Biochemist: This site on the bacterial S23 ribosomal protein mixes greasy helical surface with acidic and basic side chains. How can an antibody Fv cover the one while accommodating the other?

Target: MRASAKGFEDLVVWQKAHQFVLAVYRLSRTFPRSEIYGLSSQFRRAAVSIAANIAEGFKKRSKADKLRFYNIAQGSIEESRYYLILVRDLEYGDVSELNRLIEEVSKLLESYSQVVRNSENKEVRI

Starting Fv: VH: EVQLVQSGAEVKKPGSSVKVSCKASGYTFNDGSISWVRQAPGQGLEWMGVILPIYDSANYAQKFQGRVTITADESTSTAYMELSSLRSEDTAVYYCARGLTFRVVPLVYWGQGTLVTVSS VL: NFMLTQPHSVSESPGKTVTISCTRSSGKIGSSSVQWYQQRPGSAPTTVIYEDDKRLSGVPDRFSGSIDSSSNSASLTISGLKTEDEADYYCQSFDYSTFSLVFGGGTKLTVL

Predicted starting complex, target first:
């Protein structure tokens, strides 16, 4: 049987981040072939970093360690916002859905981070 | 202790709408999700949708898209499910259920259920 | 969405062991967590198992959950079966692509 690392997979913020990643992969398939190792690669890396850092922070026991990884994820959210501006301005595709998804992820991550930050305990189990 | 208390049973005519309330207590309302699950007589559980009160938006099961509206009012810690264009097959017990903090699942805390009967 | 298929009913004698299966129609069973709920007649469901194999607080250790990748299924196992275990049991998983919950059709457990 697969041993479950499933705590983060049940987090809403991770689930929404994962939706964003999948949508980035779908949209970036339609970018010009000249972008395979350019914008397509860079955007996918930034998107994956959001979900990956949420997952990593979840497994950290200490408040400070959790918040460090969630802050890295917020940075990758900002990087992804920039790539969505590029996609729009280069006319590579419709970004309206991804813009909505990334705002949901950002707000969920900030709310989750705030609860972690305000916890009285050094170790956070949420 | 976490509690979810739903509004009372309703009898409705086909073509009308119903709005069921779910008042939550015992936790920080914005930290939890509220799902709506229905169960027709003698049938299984059917998920209708979920709301995340923090940004007051919902995700709906495809079957109910366009007929269901799920909302939340943080000031009263109350979630609502409104189902429109009712038909006889919408007769069911409607439950609200809360997921764990910052999760949708598992659905740990359930309301008592609200029977909605649709008959002409 | 994928579907979760359960047997309509199972029965077994007190003291014995019963297993209720939950088979996923498309995609891998292990790609998302599986929950199990118990529902007694006239009552709301209660959580028994979450994250495939974890018992909710207060659930007896004779309840266990497992995943079988080869059959693409989850299972709820109840050992030392008691008459109060007679209930409907539902498996449930999450579909990330549609952000939605999927319930199995339910299994009526009869303890004879």
């Amino acid at each position: 049987m697969r041993a479950s690392a499933k705590g983060f997979e049940d987090l809403v913020v991770w689930q929404k981040a994962h939706q964003f990643v999948l949508a980035v992969y779908r949209l970036s398939r339609t970018f010009p072939r000249s972008e395979i190792y350019g914008l397509s690669s860079q955007f996918r890396r930034a998107a994956v970093s959001i979900a990956a850092n949420i997952a990593e922070g979840f497994k950290k026991r200490s408040k400070a360690d959790k918040l460090r990884f969630y802050n890295i994820a917020q940075g990758s959210i900002e990087e992804s916002r920039y790539y969505l501006i590029l996609v729009r301005d280069l006319e590579y595709g419709d970004v309206s859905e991804l813009n909505r998804l990334i705002e949901e992820v950002s707000k969920l991550l900030e709310s989750y981070s705030q609860v972690v930050r305000n916890s009285e305990n050094k170790e956070v189990r949420i | 202790e976490v509690q979810l208390v739903q509004s009372g049973a309703e009898v409705k005519k086909p073509g009308s709408s119903v709005k069921v309330s779910c008042k939550a207590s015992g936790y920080t309302f914005n930290d939890g999700s509220i799902s709506w699950v229905r169960q027709a007589p003698g049938q299984g559980l059917e998920w209708m949708g979920v709301i995340l009160p923090i940004y007051d938006s919902a995700n709906y099961a495809q079957k109910f898209q366009g007929r269901v509206t799920i909302t939340a009012d943080e000031s009263t810690s109350t979630a609502y499910m409104e189902l429109s264009s009712l038909r006889s097959e919408d007769t069911a017990v409607y439950y609200c259920a809360r997921g764990l903090t910052f999760r949708v699942v598992p659905l740990v805390y359930w309301g008592q259920g609200t029977l909605v009967t649709v008959s002409s | 969405n994928f579907m979760l298929t359960q047997p309509h009913s199972v029965s077994e004698s007190p003291g014995k062991t019963v297993t209720i299966s939950c088979t996923r129609s498309s995609g891998k069973i292990g790609s998302s967590s599986v929950q199990w709920y118990q529902q007694r007649p006239g009552s709301a469901p209660t959580t028994v198992i979450y994250e495939d194999d974890k018992r909710l607080s207060g659930v007896p250790d004779r309840f266990s959950g497992s995943i079988d990748s080869s059959s693409n299924s989850a299972s709820l196992t109840i050992s030392g079966l008691k008459t109060e275990d007679e209930a409907d049991y539902y498996c449930q998983s999450f579909d990330y692509s549609t952000f939605s919950l999927v319930f199995g059709g339910g299994t009526k457990l009869t303890v004879l």

Structural biologist: All the structures and binding outcomes we discuss come from computation, and none has been measured. Numbering is sequential along each chain. Antibody residues are marked heavy or light; the rest are the target's.

Biochemist: The first trial pairs light G30H and S33G. What do the original residues touch?

Structural biologist: The light Gly30 backbone hydrogen-bonds to Lys6, and light Ser33 to Asp10. The pair brings a large predicted loss, with no reliable placement of the antibody. Either bond might matter.

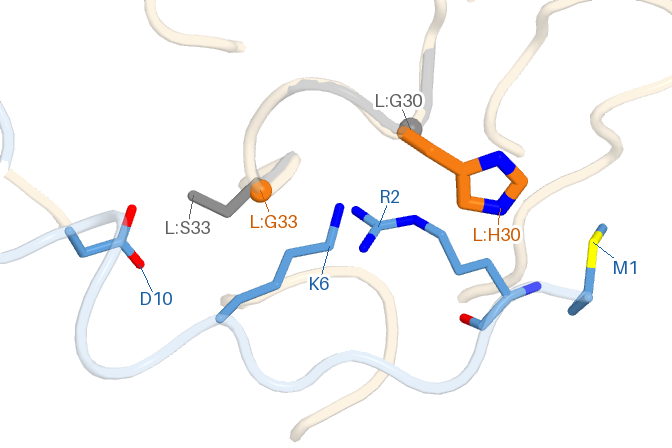
Light G30H and S33G overlaid on the earlier pose near Lys6 and Asp10, with old side chains gray, new ones orange and target residues blue. Each close-up shows one of several predicted models, with close polar atoms joined by dashes; the text follows the consensus of the predictions, so the two can differ.

Biochemist: What about heavy F102E and R103D with light S33I?

Structural biologist: Heavy Phe102 shares a backbone hydrogen bond with Val12 and rests against Ser111, Tyr112 and Val115. Heavy Arg103 contacts Asp10 and Leu11, and light Ser33 bonds to Asp10. The variant badly underperforms in silico, and its position is uncertain. Acids near Asp10 and a greasy patch are plausible culprits.

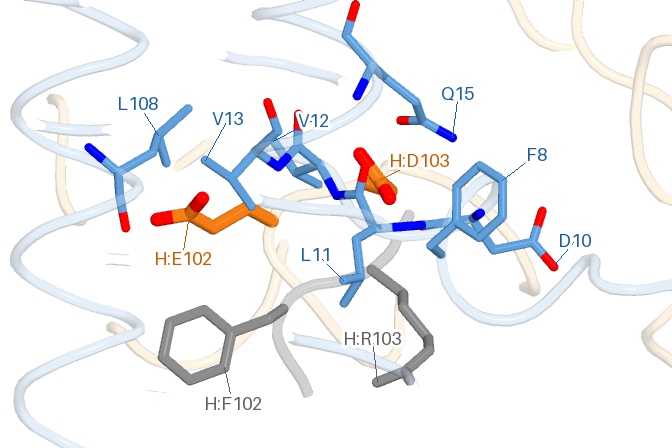
Heavy F102E and R103D overlaid on the earlier pose near Asp10, Leu11 and Val12.

Biochemist: And light F99V alone?

Structural biologist: Light Phe99 lies across Val12, Gln15 and Lys16. The predicted loss is large, and no convincing complex forms. Valine is still hydrophobic but probably too short to span that surface.

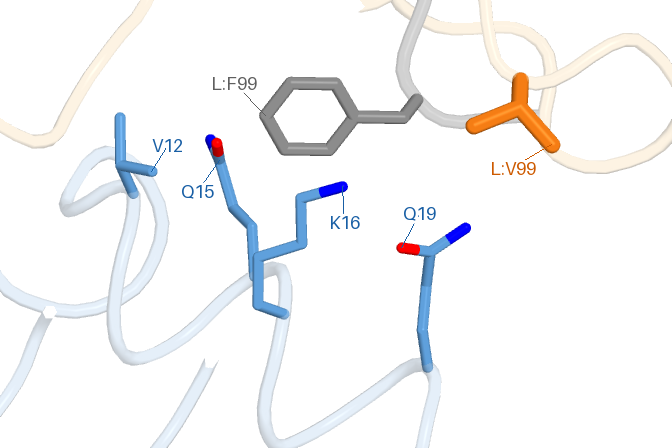
Light F99V overlaid on the earlier pose near Val12, Gln15 and Lys16.

Biochemist: How does heavy Y55N fare?

Structural biologist: Heavy Tyr55 leans on Lys107 and Leu108. Replacing it gives a predicted gain and a new baseline. Asparagine contacts Glu104 and Leu108, while heavy Ile54 now reaches Leu108, so a smaller residue may let this loop settle better.

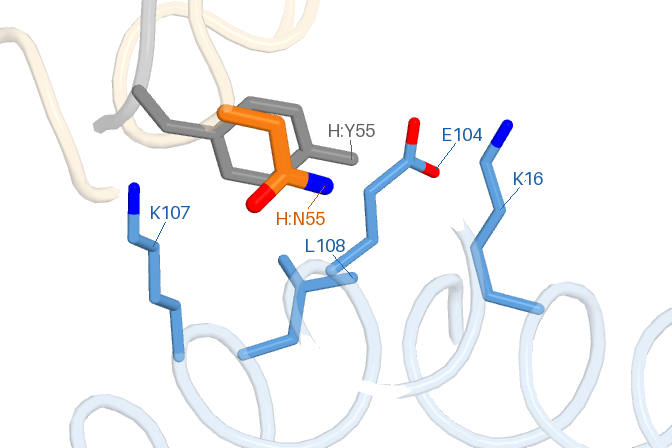
Heavy Y55N beside Glu104, Lys107 and Leu108.

Biochemist: What does heavy V104I do?

Structural biologist: Heavy Val104 only grazes Asp10, Val12 and Gln15. The prediction is essentially unchanged, so valine stays. Isoleucine sits against Val12, apparently adding little.

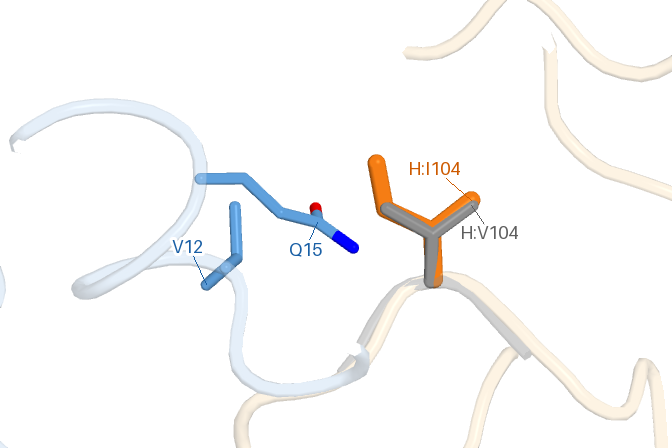
Heavy V104I beside Val12 and Gln15.

Biochemist: And light D53E?

Structural biologist: Light Asp53 brushes Arg2. This mutation is roughly neutral in silico and is not kept. Glutamate reaches Met1, and light Asp52 gains a salt bridge to Arg2, without evident benefit.

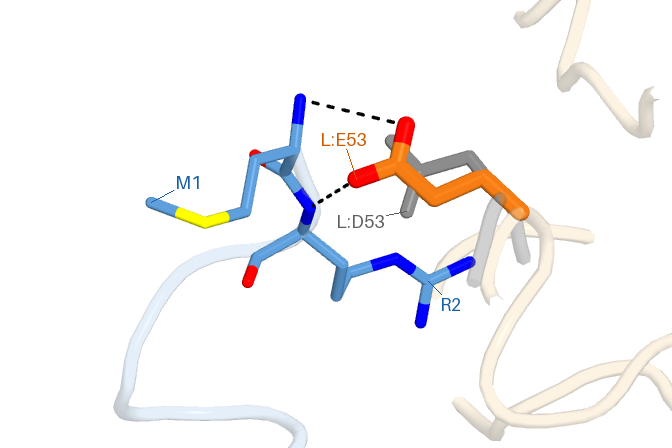
Light D53E beside Met1 and Arg2.

Biochemist: What of heavy R103D with light S31F and Y96F?

Structural biologist: Heavy Arg103 contacts Asp10 and Leu11, and light Ser31 skims Lys6 and Glu9. Light Tyr96 hydrogen-bonds to Glu9 and lies against Trp14 and Gln15. A large predicted loss follows, with no dependable pose. Both trials containing heavy R103D fare poorly, consistent with repulsion from Asp10, but neither isolates it, and the missing tyrosine hydroxyl could contribute.

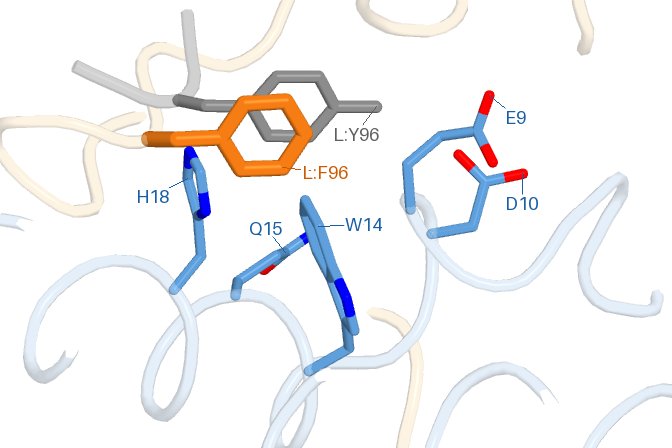
Light Y96F beside Glu9, Trp14, Gln15 and His18.

Biochemist: How about heavy D31I with light F94N and F99T?

Structural biologist: Heavy Asp31 hydrogen-bonds to Ser111, light Phe94 touches Gln15, and light Phe99 covers Gln15 and Lys16. In silico, this underperforms the baseline by a wide margin. Light Asn94 and the heavy Val104 backbone bond to Asp10, but heavy Ile31 and light Thr99 hardly reach the target, and contacts with Leu11, Glu104 and Leu108 are lost. The new bonds seemingly cannot replace the lost packing.

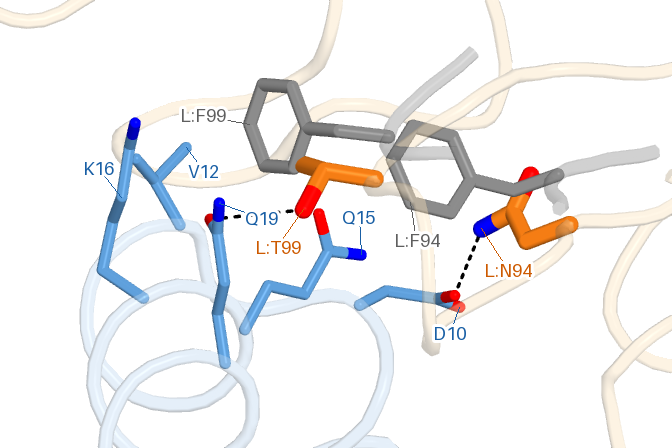
Light F99T and F94N near Asp10, Gln15 and Lys16.

Biochemist: And heavy N59Y with heavy R103Q?

Structural biologist: Heavy Asn59 hydrogen-bonds to Lys16, while heavy Arg103 lies along Asp10 and Leu11. This pair outperforms the baseline in silico and is carried forward. The antibody shifts: heavy Tyr59 rests on Lys16 and bonds to Glu104, and heavy Gln103 keeps arginine's partners while bonding to the Ala5 backbone. Heavy Asn55 gains a bond to Ser111, and the light Ser97 backbone one to Gln19, though some packing at heavy 54 and 55 goes. Better hydrogen bonding may explain it, but neither mutation earns sole credit.

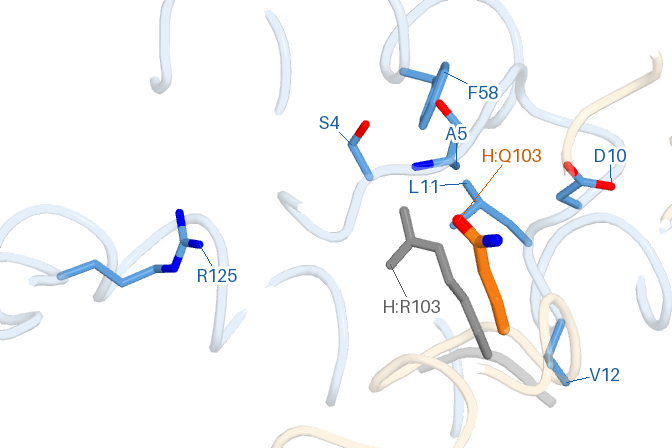
Heavy R103Q near Ala5, Asp10 and Leu11.

Biochemist: What happens with heavy I54L?

Structural biologist: Heavy Ile54 now just skims Val115. The result is a predicted loss. Leucine skims it too, and the light Ser97 bond to Gln19 disappears. The local contacts offer no clear explanation.

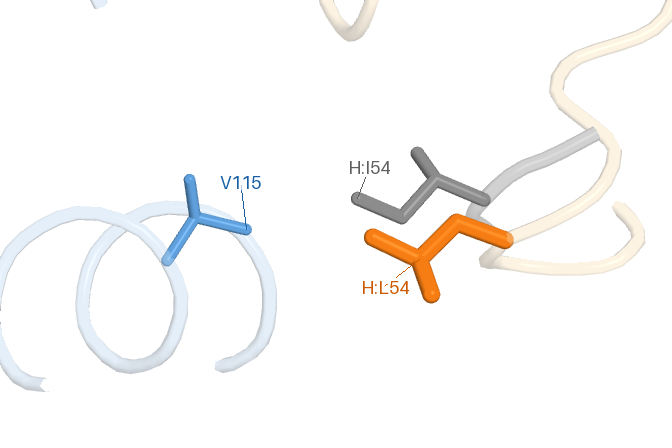
Heavy I54L beside Val115.

Biochemist: And heavy I54L together with heavy V104T?

Structural biologist: Heavy Ile54 grazes Val115, and heavy Val104 grazes Val12. Here the predicted loss is large. Yet leucine meets Ser111 and Val115, and threonine bonds to Gln15 and, backbone to backbone, Asp10. Since leucine alone costs less, threonine seems to add harm, perhaps because stripping water from its hydroxyl outweighs the new bonds.

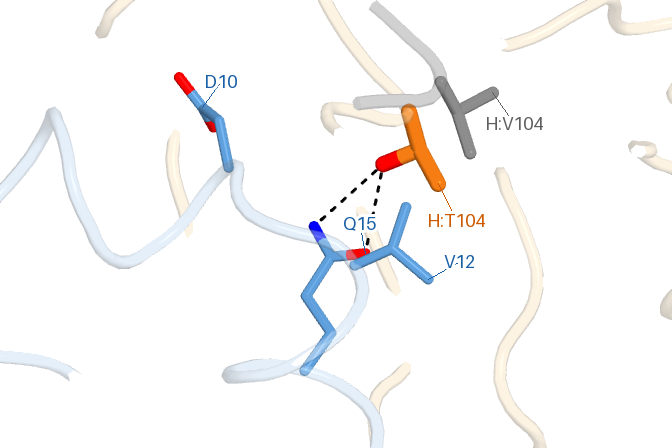
Heavy V104T beside Asp10, Val12 and Gln15.

Biochemist: What about heavy Y59Q with light L56I?

Structural biologist: Heavy Tyr59 links Lys16 and Glu104; light Leu56 has no lasting contact. The variant underperforms in silico. Glutamine bonds to Lys16 but misses Glu104, and isoleucine stays clear of the target. Heavy Asn55 gains a bond to Lys107, while light Ser97 loses Gln19. Tyrosine's ring and reach are probably missed.

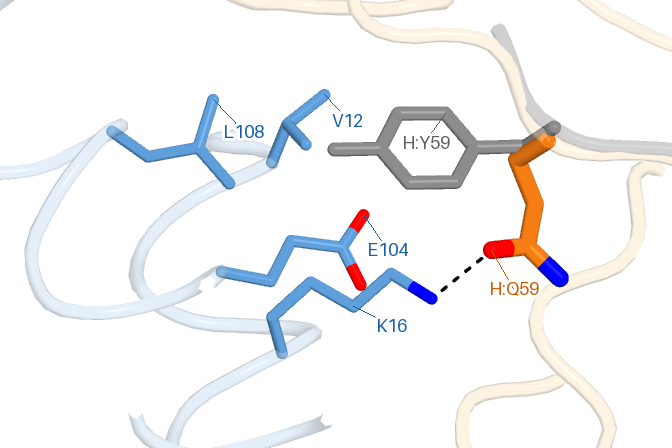
Heavy Y59Q near Lys16 and Glu104.

Biochemist: How do heavy S57W, F102T and Q103M fare?

Structural biologist: Heavy Ser57 brushes Lys107 and Leu108, heavy Phe102 holds Val12 and the Tyr112 patch, and heavy Gln103 bonds to Ala5. They produce a large predicted loss, leaving the binding geometry unresolved. Removing the phenyl ring is again suspect, though tryptophan's bulk or the lost amide could also hurt.

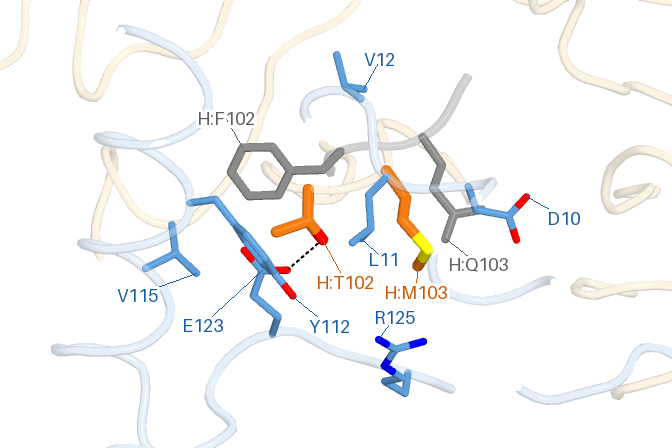
Heavy F102T and Q103M near Leu11, Val12, Tyr112 and Val115.

Biochemist: And heavy N55P with light K54E and S97I?

Structural biologist: Heavy Asn55 bonds to Lys107 and Ser111 and touches Leu108. Light Lys54 has no stable partner, and the light Ser97 backbone bonds to Gln19. This is a predicted gain, and all three join the baseline. Proline nestles against Lys107, Leu108 and Ser111, glutamate meets Arg2, and isoleucine keeps the backbone bond. Proline may stiffen its loop, and the charge reversal may suit Arg2, but their contributions cannot be separated.

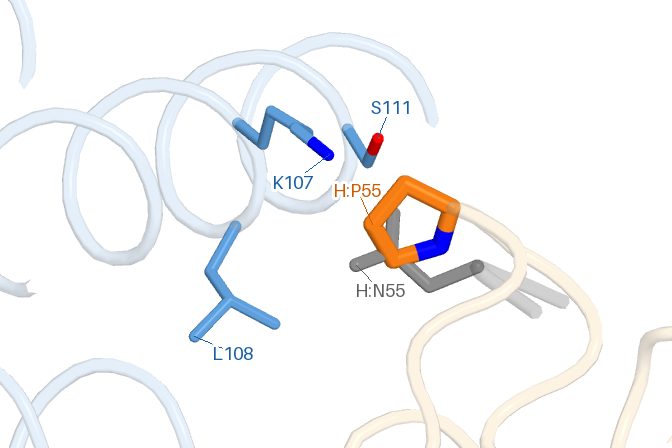
Heavy N55P beside Lys107, Leu108 and Ser111.

Biochemist: What of heavy P106M with light S33R?

Structural biologist: Heavy Pro106 grazes Met1, and light Ser33 bonds to Asp10. The pair underperforms in silico. Methionine finds no steady partner, although arginine touches Lys6 and forms salt bridges with Glu9 and Asp10. Packing rearranges nearby, with heavy Gln103 losing Leu11 and light Tyr96 losing His18. Arginine's bulk or a loosened heavy-chain loop may outweigh the charge pairing.

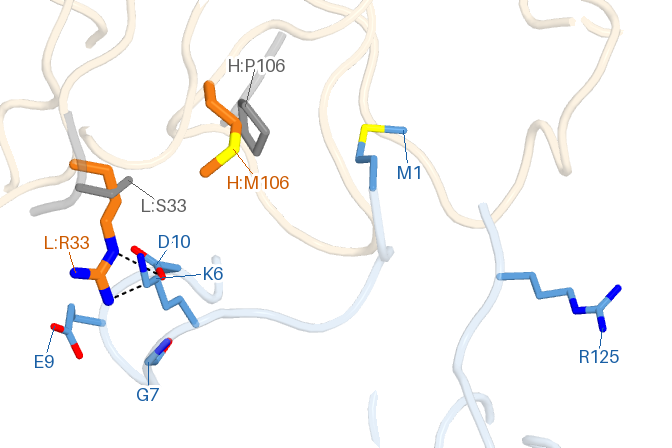
Light S33R and heavy P106M near Met1, Lys6, Glu9 and Asp10.

Biochemist: Which design comes out best overall?

Structural biologist: The one carrying heavy Y55P, N59Y and R103Q with light K54E and S97I, which far outperforms the start in silico.

Its sequence: VH: EVQLVQSGAEVKKPGSSVKVSCKASGYTFNDGSISWVRQAPGQGLEWMGVILPIPDSAYYAQKFQGRVTITADESTSTAYMELSSLRSEDTAVYYCARGLTFQVVPLVYWGQGTLVTVSS VL: NFMLTQPHSVSESPGKTVTISCTRSSGKIGSSSVQWYQQRPGSAPTTVIYEDDERLSGVPDRFSGSIDSSSNSASLTISGLKTEDEADYYCQSFDYITFSLVFGGGTKLTVL

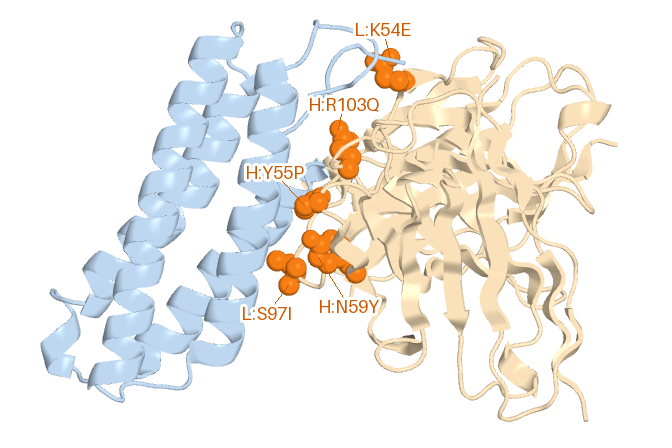
The whole final complex, with the target pale blue, the antibody pale orange and side chains that differ from the start as orange spheres.

Biochemist: So what does this target want from a binder?

Structural biologist: The predictions favor an aromatic core: heavy Phe102 against Tyr112 and Val115 with its backbone bonded to Val12, light Phe99 across Val12, Gln15 and Lys16, and light Phe94 and Tyr96 around Gln15. Of these, only light Phe99 is tested alone.

Around that core, they favor a compact residue at heavy 55, tyrosine at heavy 59 reaching Lys16 and Glu104, a neutral amide at heavy 103, a small hydrogen-bond donor at light 33, and light-chain acids facing Arg2 and Lys6. Several of those preferences rest on combined mutations or modelled contacts.

They argue against shrinking the core aromatics, placing an acid at heavy 103, using leucine at heavy 54 or making heavy 104 polar. Extra hydrogen bonds and salt bridges do not by themselves ensure a predicted gain.